The target is a carrier domain-containing protein from Paenibacillaceae.

Target sequence: MARSEHVEGEVTLTIPQSALLEQLITKKLCEVFNRTVEVGSETDLRDEGLDSLKMIALIVSIEVEFDIQIDDDDLLIDNFSSIKKIAILLSGKYGEQ

Starting nanobody, numbered sequentially along the chain rather than by an antibody scheme: EVQLVESGGGVVQPGGSLRLSCAASGFTISSHRAYWYRQAAGIERELIASITTSGRTDYVDSVKGRFTISRDNSENTMYLQMNSLRAEDTGLYYCAALGRPPGQRRQLYWGQGTLVTVSS

Predicted starting complex, target first:
């Protein structure tokens, strides 16, 4: 099931735009890394210790938060290598539900 | 109605092997991303292995080359083959899968855990 039929039922969680989305992503990164992650939106998260398993943990947290399922084809470390890239992926492909 | 039941834990000597099973009911395991976590005494539960719906696997560095996650779709069961076991592998092992119950939001389902003790 590639996308939720629960399209923008507005009491239901929607993927927020830009700055709010990046704040939520930062919060989830802190949870996954189990420490404060104070980085800019374009900082390469691989330099902060992001690896494929941490990426998977982050993805699970995102899917639960936004009630979405990220396609296996999108599970590439480069798509998740910065807060900005994650926000663009979520608000673009997954935000137009 | 969704259930995950781990089995196969036990006491094993260092260097030994153990195969954990995670039997799924109420859903088809191969249609979901699935995970193994472990929890050592006094430590937070940690993700150690994952398998995607397409079969791609990932592992934490400390188990790479020693542990293998797999599925048997005819048995609706996921496995964790653990080889070259070490004392630091001792802990409670949980399987988990991401699901969406009817009328509810997506959530991570957990088994009850199976204990693995590696004793010298």
């Amino acid at each position: 099931m590639a996308r939720s039929e629960h399209v923008e039922g507005e009491v239901t969680l929607t993927i927020p735009q830009s700055a709010l989305l990046e704040q939520l992503i930062t919060k989830k990164l802190c949870e996954v890394f189990n420490r404060t992650v104070e980085v800019g939106s374009e900082t390469d998260l691989r330099d902060e210790g992001l690896d494929s398993l941490k990426m998977i943990a982050l993805i699970v947290s995102i899917e639960v938060e936004f009630d979405i399922q990220i396609d296996d084809d999108d599970l590439l470390i480069d798509n998740f290598s910065s807060i900005k890239k994650i926000a663009i992926l979520l608000s673009g492909k997954y935000g137009e539900q | 109605e969704v259930q995950l039941v781990e089995s196969g834990g036990g006491v094993v000597q260092p260097g030994g092997s153990l195969r954990l099973s995670c039997a799924a009911s109420g859903f088809t395991i191969s249609s979901h991303r699935a995970y193994w976590y472990r929890q050592a005494a006094g430590i937070e539960r940690e993700l150690i292995a994952s398998i995607t719906t397409s079969g791609r696997t990932d592992y934490v560095d400390s188990v790479k080359g020693r542990f293998t996650i797999s599925r048997d779709n005819s048995e609706n069961t996921m496995y964790l083959q653990m080889n070259s076991l070490r004392a630091e592998d001792t802990g409670l092992y949980y399987c988990a899968a991401l699901g969406r119950p009817p009328g509810q939001r997506r959530q991570l389902y957990w088994g009850q855990g199976t204990l693995v003790t590696v004793s010298s």

Every structure and every verdict on binding here comes from prediction, not measurement.

## Step 1: R33V and S54N

What happens when the binder takes R33V in CDR1 together with S54N in CDR2? The pair ranks lower than the starting design, which remains the reference. Binder R33 forms salt bridges with target E63 and D72, and binder S54 hydrogen-bonds to that same D72. The variant cannot be placed reliably on the target, so we cannot say what becomes of these contacts or which change is responsible.

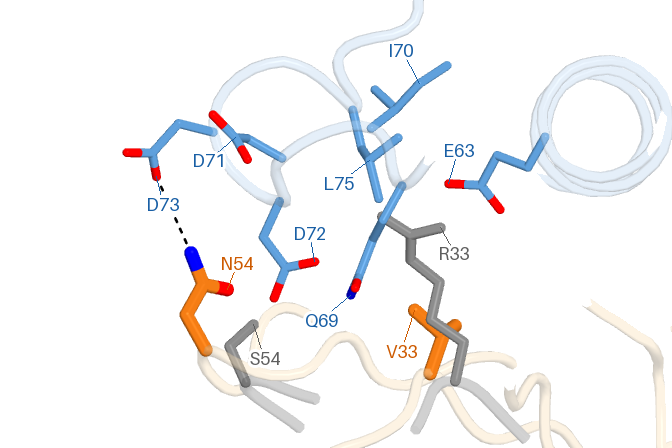
R33V and S54N, with old side chains in gray, new ones in orange, and target residues including E63 and D72 in blue. Each close-up shows one of several predicted models, with close polar atoms joined by dashes; the description keeps to bonds found in a majority of the models.

## Step 2: R105N

Does R105N, a shorter and neutral side chain in CDR3, make a difference? The design scores about level with the reference, and the change is not kept. Asparagine still rests against target D67 but loses arginine's hydrogen bond to the backbone of target E65, which suggests that this bond contributes little.

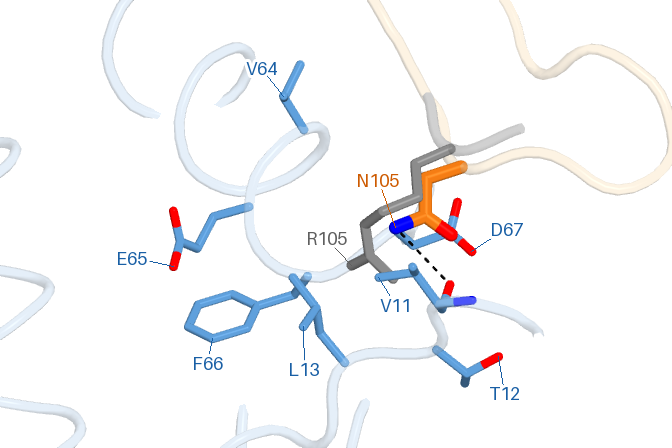
R105N beside target E65 and D67.

## Step 3: R33V

How does R33V fare alone? It is computed to be unfavorable. Valine only grazes target I56, whereas arginine pairs with target E63 and D72, bonds to the backbone of I70 and lies against L75. A short hydrocarbon can make none of those polar links, a likely cost in this design, and R33 stays.

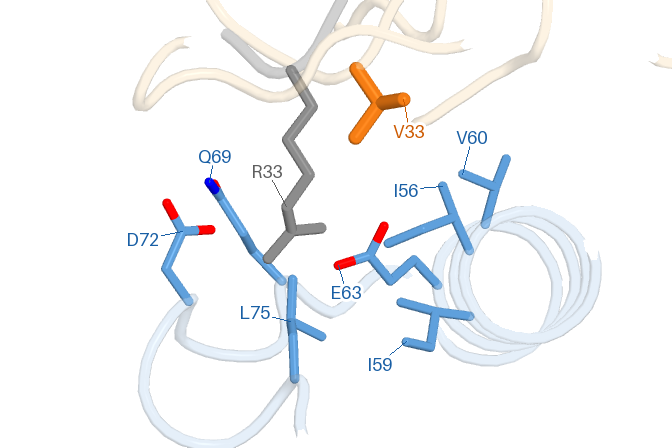
R33V among target I56, E63, D72 and L75.

## Step 4: T53S and D58N

What about two conservative changes in CDR2, T53S and D58N? The ranking hardly moves, and neither is adopted. Binder position 53 gives up its hydrogen bond to target D72, and position 58 its bond to target S52, leaving only glancing contacts. Neither bond appears essential.

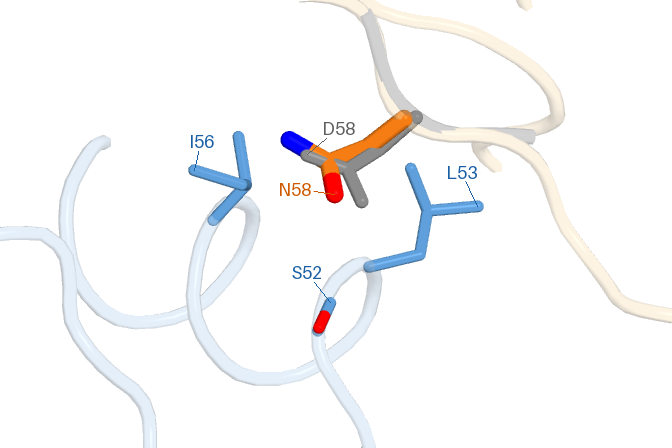
D58N near target S52, L53 and I56.

## Step 5: R106Q

What follows when R106Q removes a positive charge from CDR3? The design scores above the reference and replaces it. Glutamine loses the salt bridge to target D67, yet stays against E63 and D67, still bonds to the backbone of target I68, and keeps its own backbone bond to D67. The contacts do not explain the gain, though a shorter side chain may be less costly to hold in place.

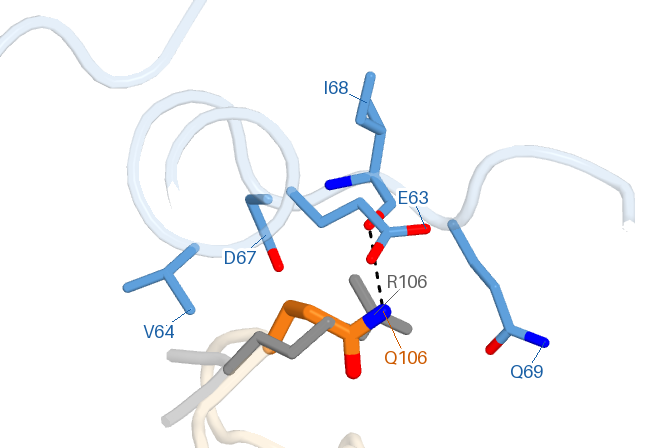
R106Q with target E63, D67 and I68.

## Step 6: R33H and D58H

With Q106 in place, how do two histidines, R33H and D58H, perform? They make a poorer predicted binder and are dropped. H33 meets target Q69 and bonds to the backbone of I70, but lacks arginine's salt bridge to target E63. H58 settles against target I56, which aspartate only brushed. The missing charge is a plausible cause, although the two changes cannot be separated here.

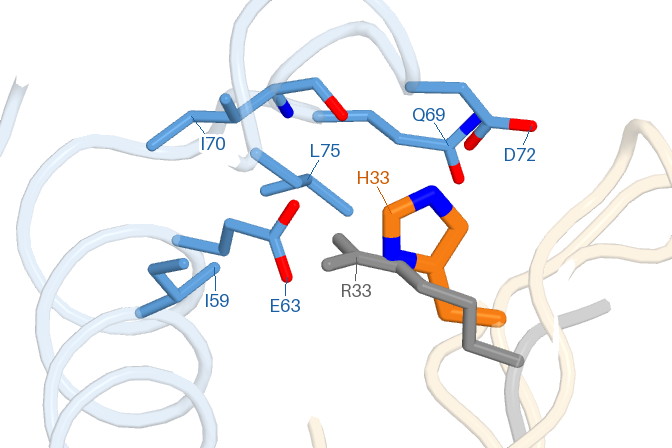
R33H near target E63, Q69 and I70.

## Step 7: R33M

Can a long, flexible, uncharged side chain stand in for arginine, as in R33M? This change is expected to reduce affinity, so the reference holds. Methionine finds hydrophobic contact with target I56 and L75, but in this setting that apparently does not repay the lost salt bridge to target E63.

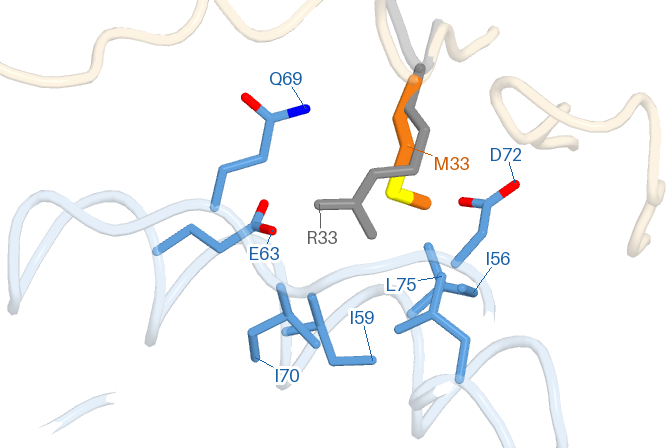
R33M with target I56, E63 and L75.

## Step 8: R33Q

And if the replacement is polar, with R33Q? It scores below the reference and is set aside. Glutamine still reaches target E63, but with a neutral hydrogen bond where there was a salt bridge. Since the partner stays the same, we can infer that positive charge itself is useful here, at least with the surrounding binder residues as they stand.

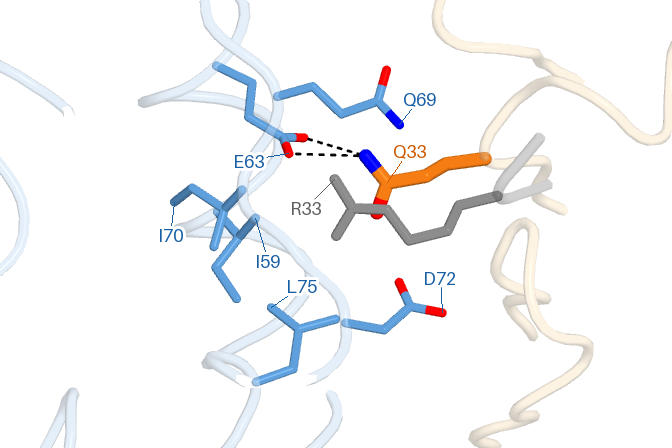
R33Q beside target E63, I70 and D72.

## Step 9: D58Y and R105I

What comes of trading two charged residues for more hydrophobic ones through D58Y and R105I? The combination ranks lower and is discarded. Tyrosine makes fuller contact than aspartate with target S52 and I56. Isoleucine stays by target D67 but loses arginine's contact with L13 and its bonds to the backbone of target V64 and E65. Either change could be at fault, since asparagine was tolerated at binder position 105 earlier.

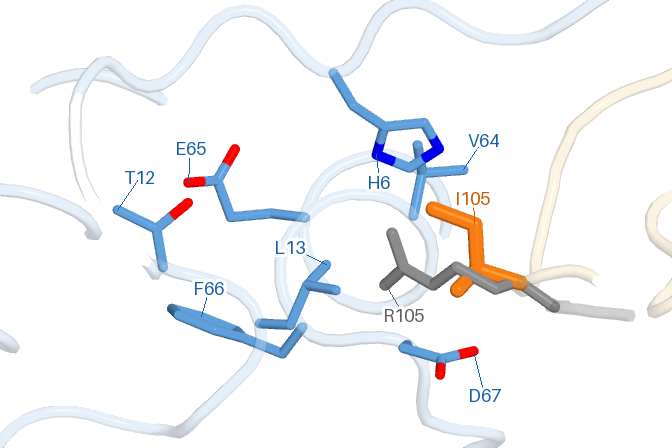
R105I near target L13, V64, E65 and D67.

## Step 10: T52L and T53R

Suppose two neighboring CDR2 threonines give way to larger residues, T52L and T53R: what then? The pair is computed to be favorable and becomes part of the reference. Leucine keeps the contact with target D72 and extends to hydrophobic L75. Arginine turns a hydrogen bond with target D72 into a salt bridge, and bonds to it through its backbone too. Both suit a patch where an acid sits beside a leucine, and neither can claim the gain alone.

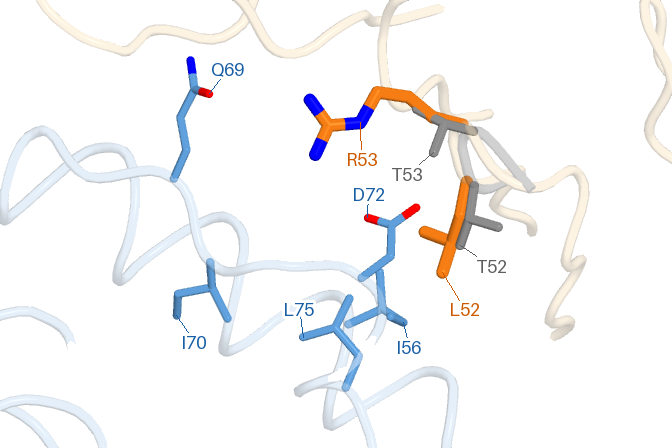
T52L and T53R with target D72 and L75.

## Step 11: R53S and Q106A

How does the design respond to the smaller side chains of R53S and Q106A? It becomes a poorer predicted binder, so R53 and Q106 remain. Serine offers target D72 a hydrogen bond in place of the salt bridge. Alanine preserves the backbone bond to target D67 but no longer reaches E63, V64 or I68. Both loops lose contact, and either loss may matter.

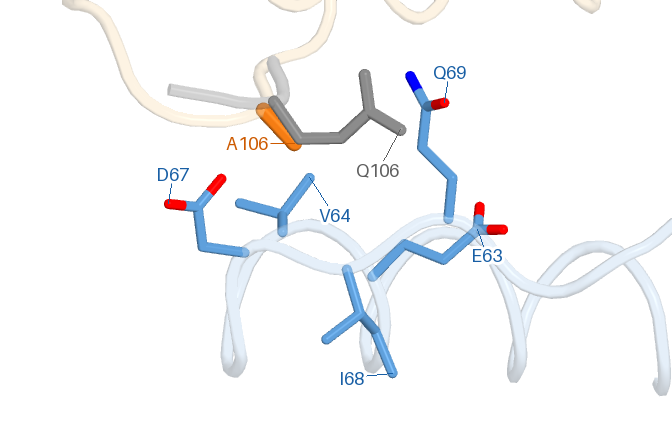
Q106A beside target E63, V64, D67 and I68.

## Step 12: L108H

Does it matter if L108H puts a polar ring near the end of CDR3? Predicted affinity is essentially unchanged, and leucine is retained. Histidine leans on target V60 just as leucine does, so this contact does not seem to require a strictly aliphatic side chain.

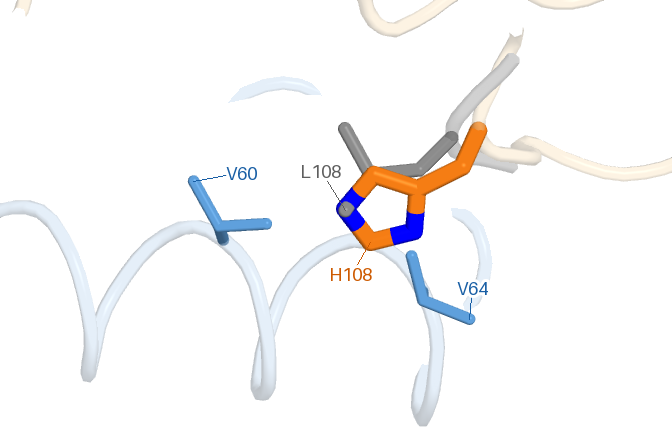
L108H next to target V60 and V64.

## Step 13: Q106T

Where does Q106T, shorter but still polar, land? It ranks alongside the reference, which keeps glutamine. Threonine gives up target V64 and the bond to the I68 backbone, but holds on to target E63 and D67 and adds a side-chain hydrogen bond to D67. The exchange looks roughly even.

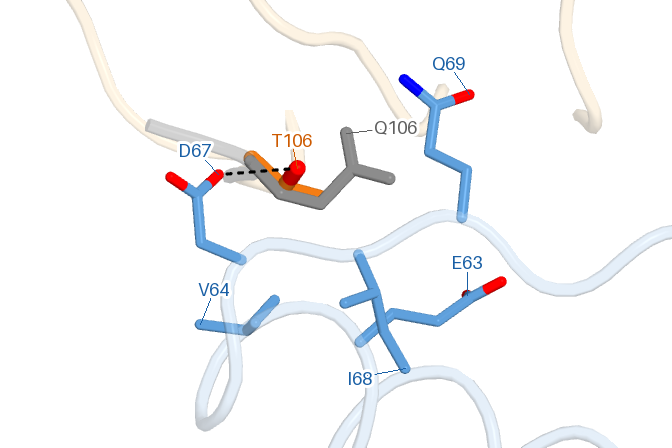
Q106T with target E63, D67 and I68.

## Step 14: L98T and G99L

What do L98T and G99L do at the start of CDR3? Together they are expected to enhance affinity, and this design is the new reference. The local contacts do not explain it: threonine only skims target V60 and E63, where leucine sat against E63, and binder position 99 has no lasting target contact before or after. Elsewhere, binder S50 and D58 close in on target I56, while binder Q106 gains a hydrogen bond to E63 and lets go of V64 and I68. An indirect effect on loop shape or seating is possible.

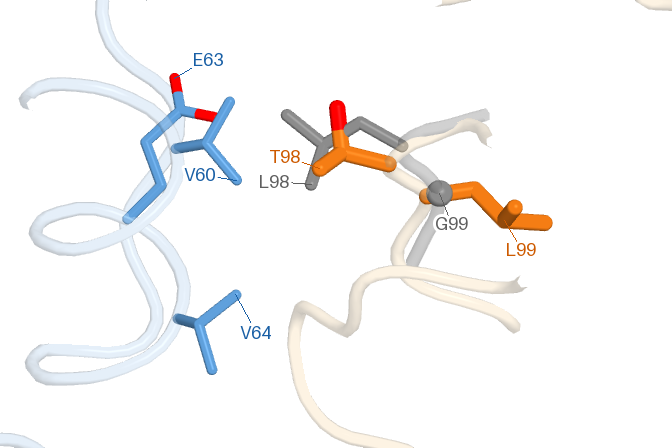
L98T and G99L near target V60, E63 and V64.

## Step 15: R33L and R105Q

What is the effect now of removing two arginines with R33L and R105Q? The result is about a tie, and the reference stands. Leucine keeps only the contact with target L75, losing the salt bridges to E63 and D72. Glutamine stays against target D67 without arginine's polar bonds. Why might an uncharged residue at binder position 33 pass now? Perhaps R53, absent in the earlier attempts, supplies charge near target D72, though leucine was never tried without it.

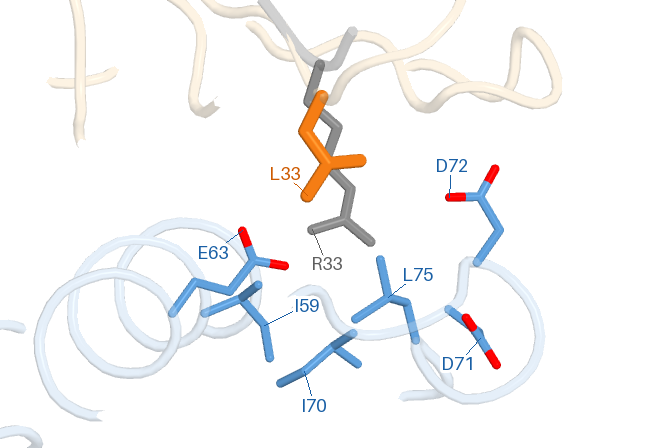
R33L among target E63, D72 and L75.

## Step 16: R33K and R105P

How do the same positions take R33K and R105P? Again the design scores about level, and neither change is carried forward. Lysine preserves the salt bridge to target E63 and the bond to the I70 backbone, though not the bridge to D72. Proline makes only faint contact with target D67, further suggesting that the many contacts of binder R105 are worth less than they appear.

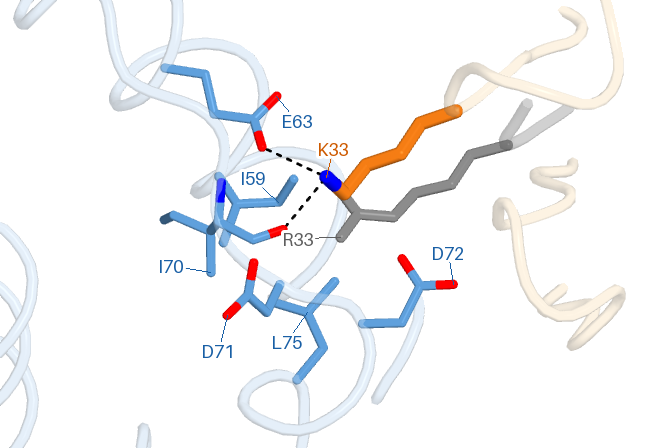
R33K beside target E63, I70 and D72.

## Step 17: R100K

Does the kind of positive group matter when CDR3 takes R100K? The change is computed to be neutral, and arginine stays. Lysine forms the same salt bridge with target D67, so either basic residue seems able to serve.

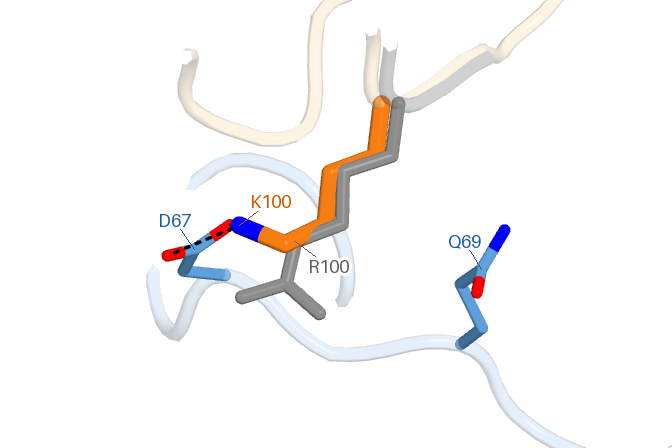
R100K with target D67 and Q69.

## Step 18: S54T and Q104K

What do an added methyl group and an added charge, S54T and Q104K, bring? They leave the ranking much as it was and are not kept. Threonine retains the backbone hydrogen bond to target D72 and adds some contact with it. Binder position 104 has no stable partner as glutamine or lysine, so the new charge probably has little to act on.

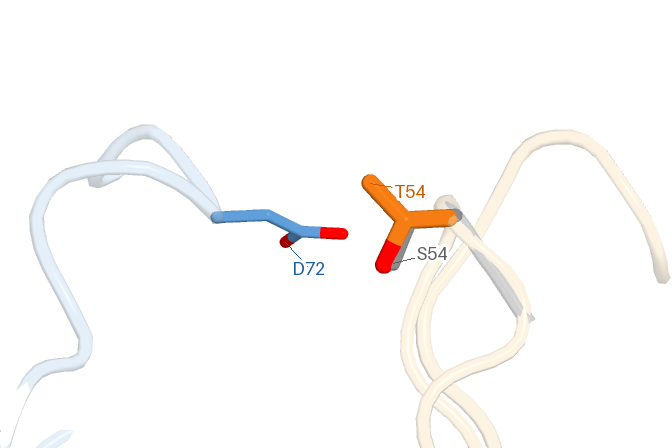
S54T next to target D72.

## Step 19: R53S and R56Y

How does CDR2 fare when R53S and R56Y replace its arginines? The design ranks lower, and both arginines stay. Serine hydrogen-bonds to target D72 but loses the salt bridge and the bond to the I70 backbone. Tyrosine finds no steady contact, whereas R56 bonds to the backbone of target L75. Both pairs containing R53S have been unfavorable, which points toward binder R53 without isolating it.

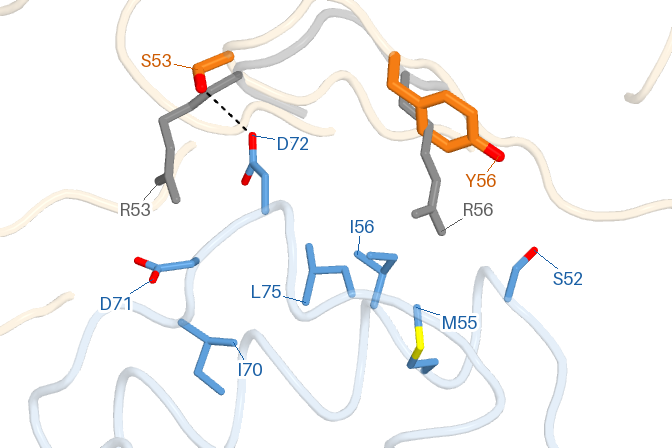
R53S and R56Y near target I70, D72 and L75.

## The resulting design

The best design overall is the one from step 14, carrying T52L, T53R, L98T, G99L and R106Q. It is a far better predicted binder than the starting nanobody, and its interface is modelled with confidence.

Final sequence: EVQLVESGGGVVQPGGSLRLSCAASGFTISSHRAYWYRQAAGIERELIASILRSGRTDYVDSVKGRFTISRDNSENTMYLQMNSLRAEDTGLYYCAATLRPPGQRQQLYWGQGTLVTVSS

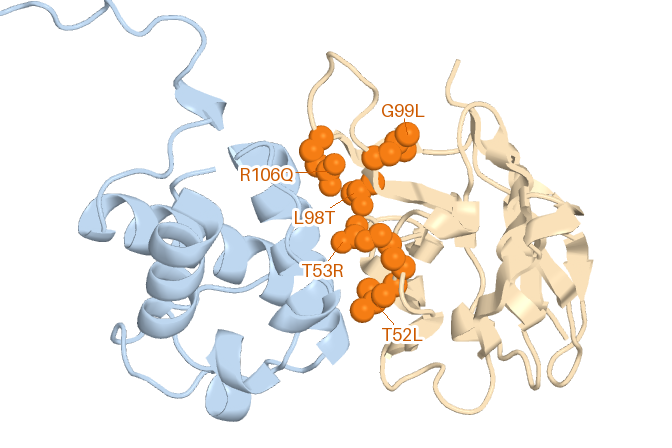
The whole final complex, with the target in pale blue, the binder in pale orange and the side chains that differ from the start as orange spheres.

## What does this target want from a binder?

The predictions favor well-placed positive charge facing the target's acidic E63, D67 and D72. Binder R33 bridges E63 and D72, R53 pairs with D72, and either arginine or lysine at binder position 100 meets D67. More charge is not always preferred: at binder position 106, neutral glutamine ranks above arginine, and threonine does about as well as glutamine.

Beside these charges, the models place nonpolar surface against nonpolar surface. Binder Y35 and L47, never varied, cover target L53, I56, A57 and V60, while binder L52, favored together with R53, reaches target L75. The binder pair T98 and L99 is also favored despite making little direct contact.

The predictions disfavor valine, methionine or glutamine at binder position 33, at least without R53, and combinations that shrink R53 while also replacing Q106 or R56. Both pairs that put a ring at binder position 58 rank lower too, though the ring is never tested alone. Binder positions 104, 105 and 108 look more forgiving, even where the modelled contacts are extensive.